# Fitting a nanobody to MJ0544, edit by edit

A phenylalanine sits on a helix of MJ0544, an uncharacterized protein from Methanocaldococcus jannaschii, with lysines along the same helix and a β-strand beside it. This patch was the target for a nanobody, which a script edited in successive variants, each made from the running best. All structures and binding effects described here were computed, not measured in a laboratory.

Target sequence: MIAIIPAFNEEKNILKVLKDLEKLRVDAVVVDDGSKDNTSKIVEEFAKKAKINVYLIRNEKNEGKAKAIEKGTKFALSLNKYKYIIYIDGDYQHKPMDIPKLLKKLEDTNADAVFGIRKYKHIPLHRQISNFFASILTSLAVLIYSKRFYFFRDVQCGFRIIKAEFLKDMKFGDGYAVEHFIALQLAKKGAKIVEEYVSVEYHDEAVSYITTKKILEVAKQVIKFIFLE

Starting nanobody: QVQLVESGGGLVQAGGSLRLSCAASGFTFDNYPMAWFRRAPGKEREFVAYISWSGGITEYTDSVKGRFTISRDHAKNTVSLQMNSLRPEDTAVYYCAKFNTSSSNAEFYWGQGTRVTVSA

The two are predicted to dock like this:
Amino acid sequence: MIAIIPAFNEEKNILKVLKDLEKLRVDAVVVDDGSKDNTSKIVEEFAKKAKINVYLIRNEKNEGKAKAIEKGTKFALSLNKYKYIIYIDGDYQHKPMDIPKLLKKLEDTNADAVFGIRKYKHIPLHRQISNFFASILTSLAVLIYSKRFYFFRDVQCGFRIIKAEFLKDMKFGDGYAVEHFIALQLAKKGAKIVEEYVSVEYHDEAVSYITTKKILEVAKQVIKFIFLE
Amino acid sequence: QVQLVESGGGLVQAGGSLRLSCAASGFTFDNYPMAWFRRAPGKEREFVAYISWSGGITEYTDSVKGRFTISRDHAKNTVSLQMNSLRPEDTAVYYCAKFNTSSSNAEFYWGQGTRVTVSA
């Protein structure tokens, strides 16, 4: 298994993510999306003594989460040795120690992908409302696009385990649309997708989440992808 | 225009050593991670070794750990693969590779390759 870890100015958090992945013997691709702090340096220092394989891709400037995930995913697939790809952010809001729980759900159900769903009480109320609305629209978009019914409870949660074979030739969209693009295309491919609860911890400065304007940008991209492809 | 030119392949006896070199041009060499891949007869290309943009991270496929060493020289724009304790199963065409980040479909770009044959 290998984790794809988009990171931007995560010098305080990236080591915690990597240390947890090391305990789990999960390899890592860190995509440093143009950080101006010590993010890449911390990753390099960790990798020198790590018991897991650690790869670093560095963008010259911030290109957004979708591009970071695309680059990390395509890099990991090109190594041609991982059955499962894990998506987890470098900000330690999700804990890598929840990976065994996701993997157990995936294995017990013989599924192709498991999507994390956030415990409702652990995110700000305005984000709970926006995530609920986005999930309803996503389930409708998935039905229109794939002609298959999938009910998604929290599609905005990017903490996922996906079989590498389902990620080939995938389009990742831009910015925060990446989670929706992955869900749409997995459904189109007929993947069995299951969901499992994961913890979430918001740090100080929780205002870094998706705004209403960014939600509308995601909706525009999803509509364009479904009908103009 | 990206160019990757591999050299240093040849025939070597089992237990011997060989050093591959890759001359890189057409891009800002210092900013990109580099890798070596190989293709054995009748097989798909497989990952061999990785080196980060700074040279601070190196990673290897399990079958070559402790025997192969990847390095880079920023002054010469070269990537090298020192191969020690060679085995017949290391027989392959070896490709220097750059991860291409300039397109919407990011992928490895590689050269023509250099043949390594390890005789028993």

Residues are numbered sequentially along each chain, not by an antibody scheme. At the start, that phenylalanine, target Phe75, met binder Tyr50 from the CDR2 loop and binder Phe99 and Phe108 from CDR3. CDR2 also lay along the target strand, while CDR3 covered target Lys71 and Lys74.

## 1. I57K, E59I, N105E and F108Q

With I57K and E59I in CDR2 and N105E and F108Q in CDR3, predicted affinity fell sharply. Binder Ile57 had rested against target Glu44, Ala47 and Leu56, binder Glu59 had hydrogen-bonded to the backbone of target Val54, and binder Phe108 had covered target Phe75 and Ser78. Binder Asn105 had made only glancing contact. The variant could not be placed reliably on the target, and no single edit could be blamed.

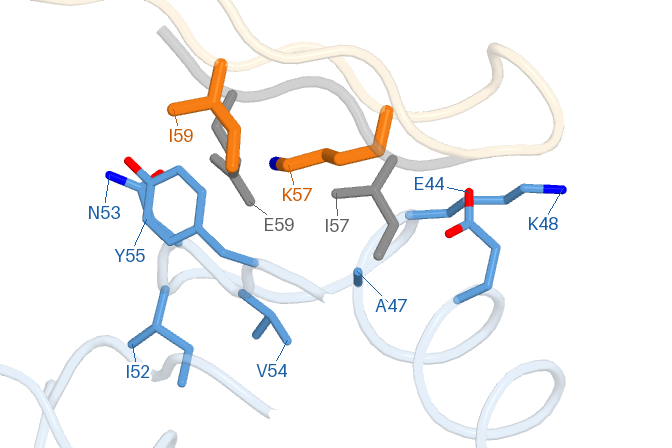
Binder edits E59I and I57K near target Glu44, Ala47, Val54 and Tyr55, with old side chains gray, new ones orange and target residues blue. Only one of the repeated predictions is pictured each time, with dashes for its possible hydrogen bonds; the text goes by what most predictions agree on, which may be fewer bonds.

## 2. T101I, S104P and N105D

The CDR3 edits T101I, S104P and N105D were together expected to hurt. Binder Ile101 settled against target Lys71 and gained a backbone hydrogen bond to it, while binder Pro104 kept the serine's backbone bond to target Lys74. However, binder Asp105 found no lasting partner, and framework Phe37 lost target Ser78. These mixed changes did not clearly explain the decline.

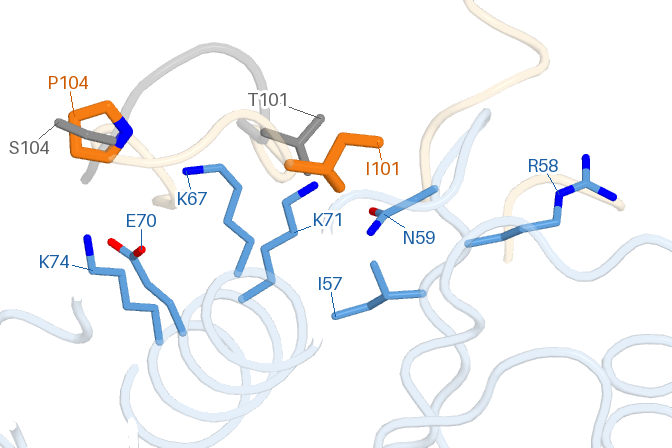
Binder edits T101I and S104P near target Lys67, Lys71 and Lys74.

## 3. D30S, F99Y and T101I

Combining D30S in CDR1 with F99Y and T101I in CDR3 was predicted to destabilize the complex severely. Of the replaced residues, only Phe99 had been well engaged, lying against target Ile57, Lys74 and Phe75. No dependable binding arrangement emerged, so there were no new contacts to reveal the cause.

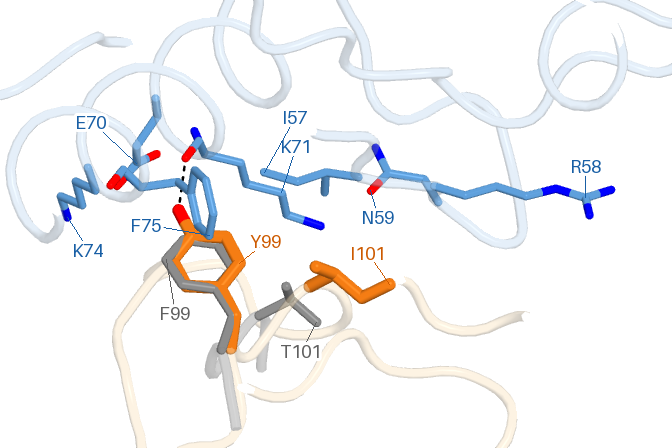
Binder edits F99Y and T101I near target Ile57, Lys71, Lys74 and Phe75.

## 4. F99Y, N100D, N105D and A106P

A variant carrying F99Y, N100D, N105D and A106P, all in CDR3, was expected to be a slightly stronger binder and became the running best. Binder Tyr99 kept the phenylalanine's contacts and added hydrogen bonds to the backbone of target Lys71 and Phe75. Binder Asp105 formed a salt bridge with target Lys74, though it also approached the like charge of target Glu70.

Binder Pro106 extended the alanine's footprint to target Glu70 and may have stiffened the loop, while binder Asp100 stayed off the interface. The small gain belonged to the set as a whole.

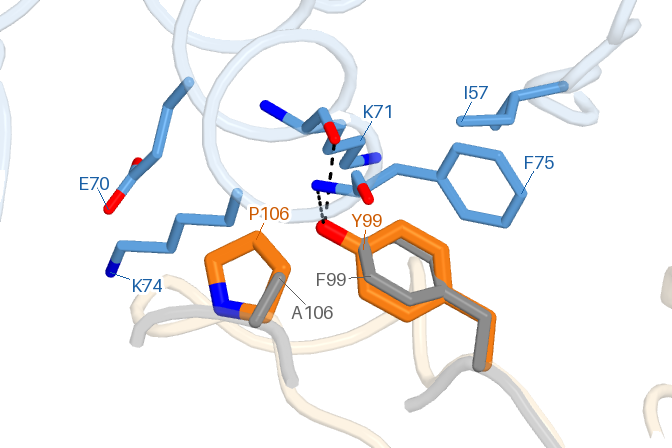
Binder edits F99Y and A106P near target Glu70, Lys71, Lys74 and Phe75.

## 5. Y99F, T101Y and P106A

Adding T101Y to CDR3 alongside the reversions Y99F and P106A was disfavored by the calculation. Binder Tyr101 gained a hydrogen bond to the backbone of target Arg58. But binder Phe99 lacked the tyrosine's hydrogen bonds, and binder Ala106 gave up target Glu70 and Lys71, keeping only Lys74. The losses may have outweighed the gains.

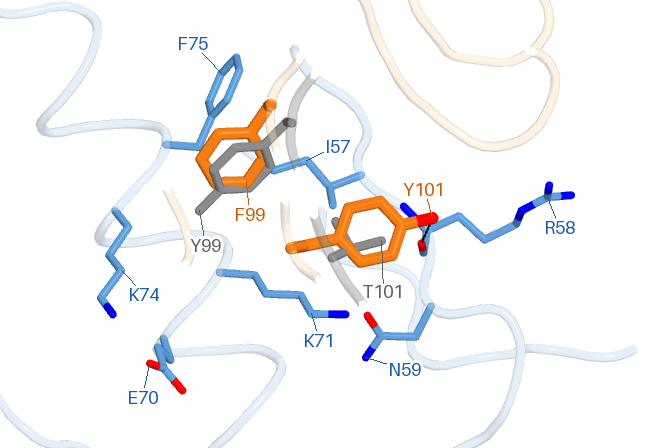
Binder edits Y99F and T101Y near target Arg58, Lys71 and Phe75.

## 6. D30S, T101I and S104P

With D30S in CDR1 and T101I and S104P in CDR3, predicted affinity rose, and all three were carried forward. Binder Ile101 kept the threonine's backbone bond to target Lys71 and reached target Ile57, a suitable nonpolar partner. Binder Ser30 had no lasting contact, and binder Pro104 only grazed target Glu70.

The running best now contained every edit from variants 2 and 3, both of which had been disfavored. The effect of those edits evidently depended on the surrounding sequence.

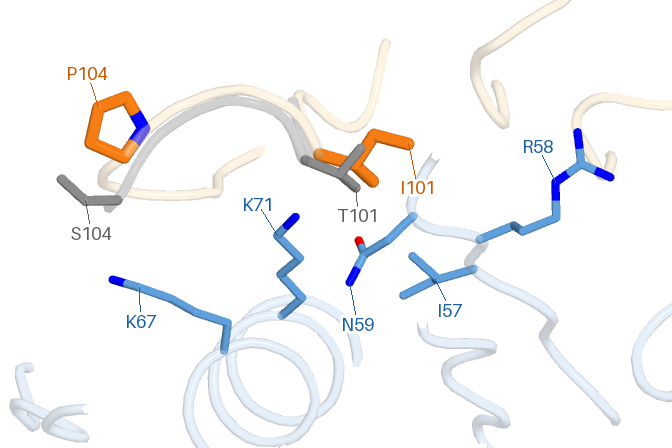
Binder edits T101I and S104P near target Ile57, Lys67 and Lys71.

## 7. I57K

On its own, I57K in CDR2 was expected to hurt badly. The isoleucine had nestled against target Glu44, Ala47 and Leu56, whereas the lysine variant had no reliable placement. Although a glutamate might seem to invite a positive charge, the alanine and leucine probably called for a nonpolar partner. This edit could have been enough to sink variant 1.

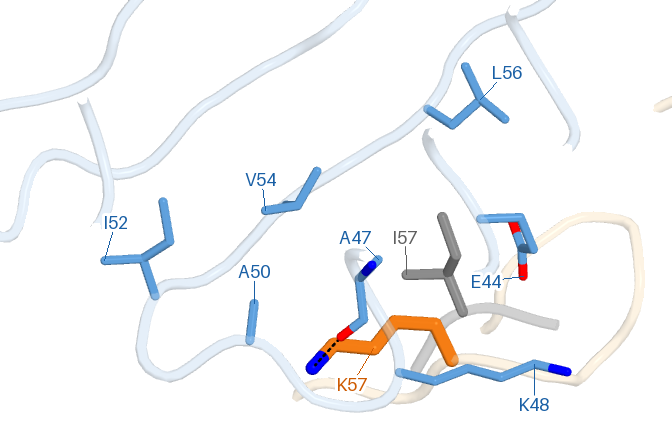
Binder edit I57K near target Glu44, Ala47, Lys48 and Leu56.

## 8. W53I, S54K, Y99V and F108H

W53I and S54K in CDR2, joined by Y99V and F108H in CDR3, were strongly disfavored by the calculation. Binder Trp53 had leaned on target Arg58, binder Ser54 had hydrogen-bonded to target Glu44, and both CDR3 rings had touched target Phe75. Disrupting that aromatic cluster was a plausible cause, but with simultaneous edits and no trustworthy structure, it remained a guess.

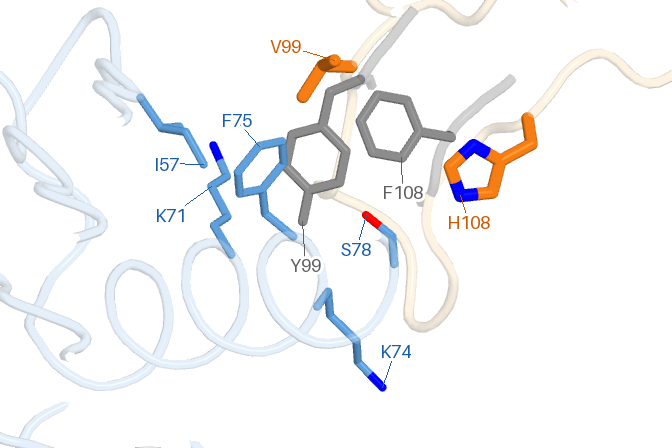
Binder edits Y99V and F108H near target Ile57, Phe75 and Ser78.

## 9. E107Q

E107Q in CDR3 was predicted to stabilize the complex and joined the running best. Neither the glutamate nor the glutamine held a lasting contact with the target, so contacts did not explain the gain. Removing a negative charge may have acted indirectly, through loop shape or longer-range electrostatics.

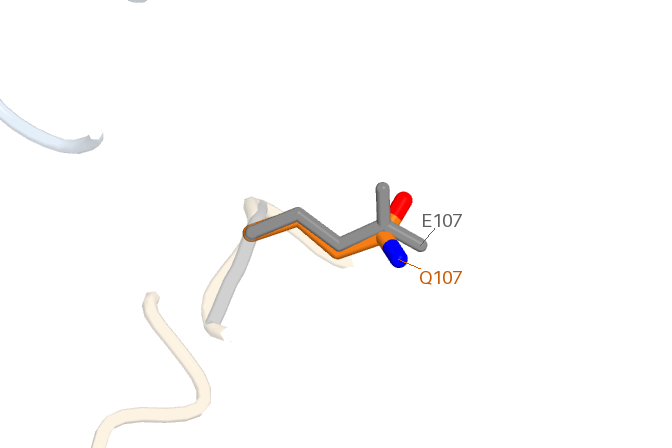
Binder edit E107Q, with no target residue close enough to be drawn.

## 10. W53S

The CDR2 edit W53S was expected to help, and it was kept. The tryptophan had lain against target Arg58, which the serine merely brushed, and binder Ile101 lost its contact with target Ile57. Less contact did not explain a better result, though the bulky ring may have fitted awkwardly.

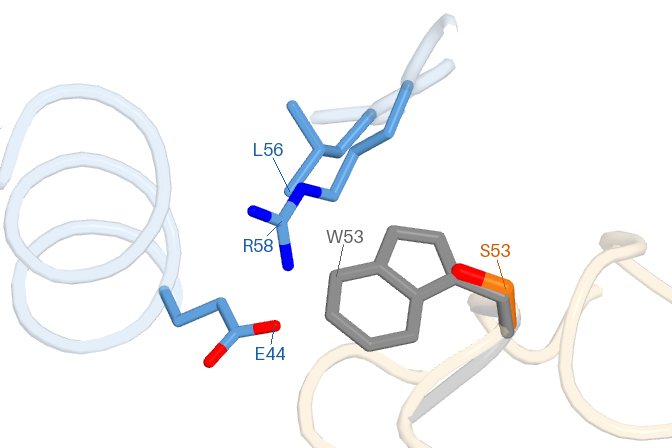
Binder edit W53S near target Glu44, Leu56 and Arg58.

## 11. D105F

After D105F in CDR3, predicted affinity fell. The phenylalanine escaped the like charge of target Glu70 but surrendered the salt bridge to target Lys74, which it only skimmed. In this loop, the bridge seemed to be worth more than the repulsion cost.

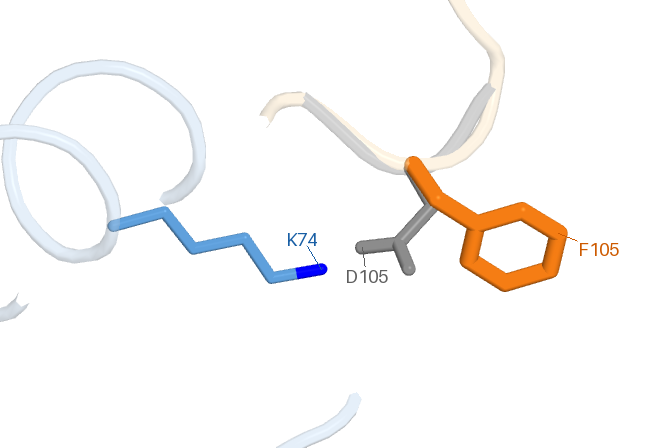
Binder edit D105F beside target Lys74.

## 12. I101L

I101L in CDR3 left predicted affinity about level, and the running best stood. Leucine kept the contact and backbone bond with target Lys71 and also reached target Ile57. The position appeared to accept either nonpolar shape, as might be expected where the main chain supplies the hydrogen bond.

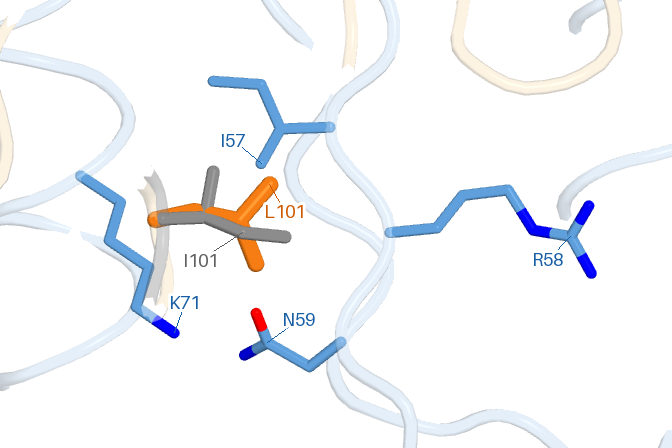
Binder edit I101L near target Ile57 and Lys71.

## 13. Y99F

Tested alone, Y99F in CDR3 made little difference to predicted binding, so the tyrosine stayed. Phenylalanine lost the hydrogen bonds to the backbone of target Lys71 and Phe75 but lay against target Ile57, Lys71, Lys74 and Phe75. The hydroxyl therefore looked dispensable here, which pointed to T101Y or P106A as the likelier trouble in variant 5.

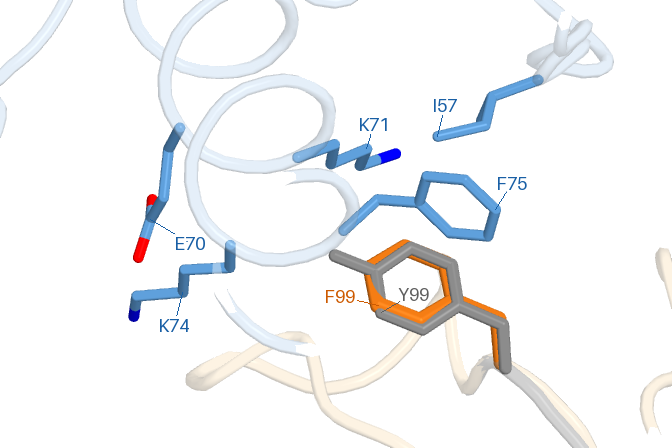
Binder edit Y99F near target Ile57, Lys71, Lys74 and Phe75.

## 14. Y50V

The variant with Y50V in CDR2 was expected to be a far weaker binder. Tyrosine had spanned target Tyr55 and Phe75 while hydrogen-bonding to the backbone of target Leu56. With valine, no convincing complex emerged. Its short side chain cannot make that bond and probably could not bridge strand and helix.

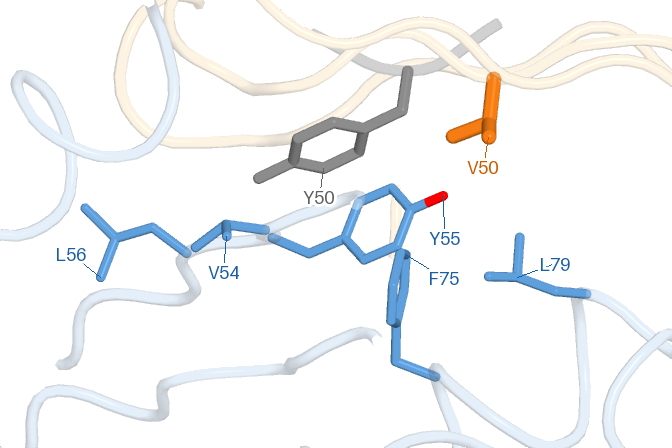
Binder edit Y50V near target Tyr55, Leu56 and Phe75.

## 15. P106L

P106L in CDR3 sent predicted affinity steeply down. Leucine touched target Glu70, Lys71 and Lys74 just as proline had, but binder Tyr99 lost target Ile57, and binder Asn31 lost its hydrogen bond to target Glu60. Proline restricts the backbone, so its value may have been in shaping this version of the loop.

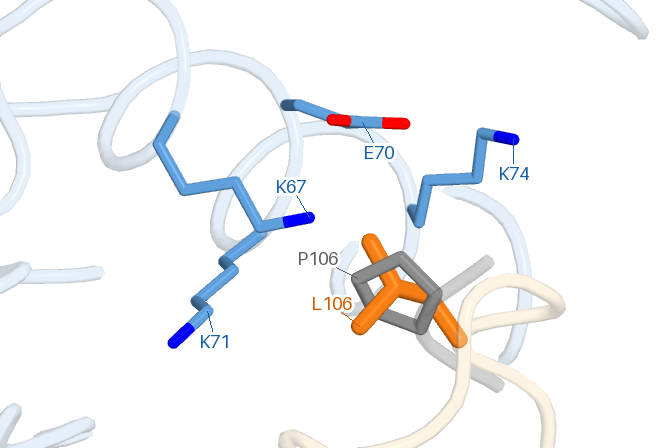
Binder edit P106L near target Glu70, Lys71 and Lys74.

## 16. S52I

S52I in CDR2 was predicted to destabilize the complex greatly. Isoleucine pressed against target Glu44 and Leu56, which serine had only grazed, and binder Ser53 gained a hydrogen bond to target Arg58. Meanwhile, binder Ile57, Glu59 and Asn31 lost contacts with target Leu56, Val54 and Glu60, respectively. The extra bulk seemed to displace more useful interactions.

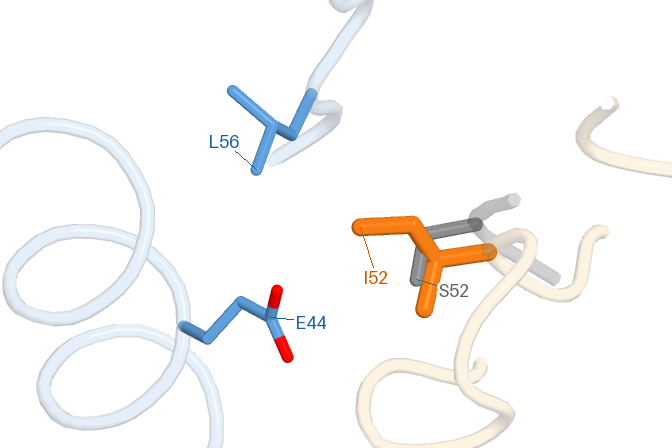
Binder edit S52I near target Glu44 and Leu56.

## 17. P104D

P104D in CDR3 was neither favored nor disfavored by the calculation, and the proline remained. Both residues only brushed target Lys67 and Glu70, which suggested a tolerant position at the rim of the interface.

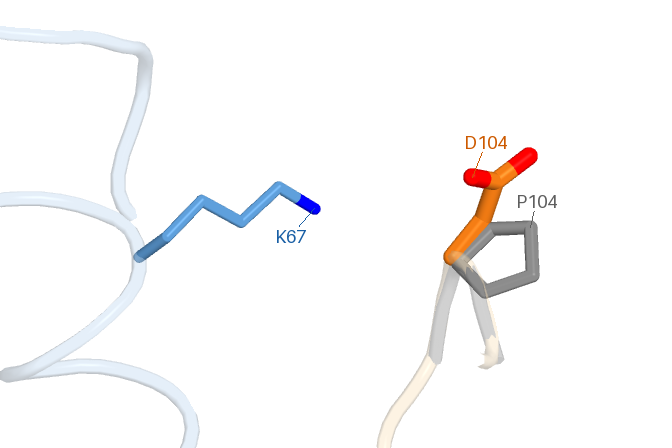
Binder edit P104D beside target Lys67.

## The final design

The overall best was variant 10, expected to be a far stronger binder than the starting nanobody. It carried D30S, W53S, F99Y, N100D, T101I, S104P, N105D, A106P and E107Q, and its interface was predicted with confidence.

Final sequence: QVQLVESGGGLVQAGGSLRLSCAASGFTFSNYPMAWFRRAPGKEREFVAYISSSGGITEYTDSVKGRFTISRDHAKNTVSLQMNSLRPEDTAVYYCAKYDISSPDPQFYWGQGTRVTVSA

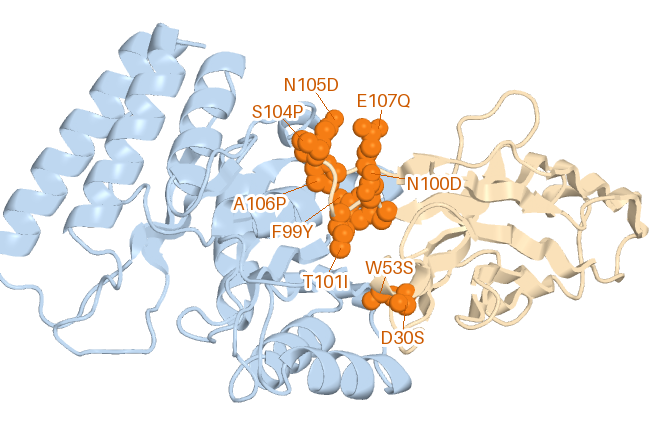
The whole final complex, with the target pale blue, the binder pale orange and side chains that differ from the start as orange spheres.

## What this target wants from a binder

In CDR2, the predictions favored Tyr50 bridging target Tyr55 and Phe75, nonpolar Ile57 against target Ala47 and Leu56, and small serines at positions 52 and 53. Binder Asn31, Ser54 and Glu59 supplied hydrogen bonds, and binder Phe108 helped surround target Phe75, though none of these was edited alone.

In CDR3, they favored proline at 106, aspartate at 105 facing target Lys74, and glutamine over glutamate at 107. Tyrosine and phenylalanine served about equally at binder position 99, as did isoleucine and leucine at 101, and proline and aspartate at 104.

The binder edits they disfavored most clearly were shrinking Tyr50 to valine, putting lysine at 57, crowding position 52 with isoleucine and trading Pro106 for leucine.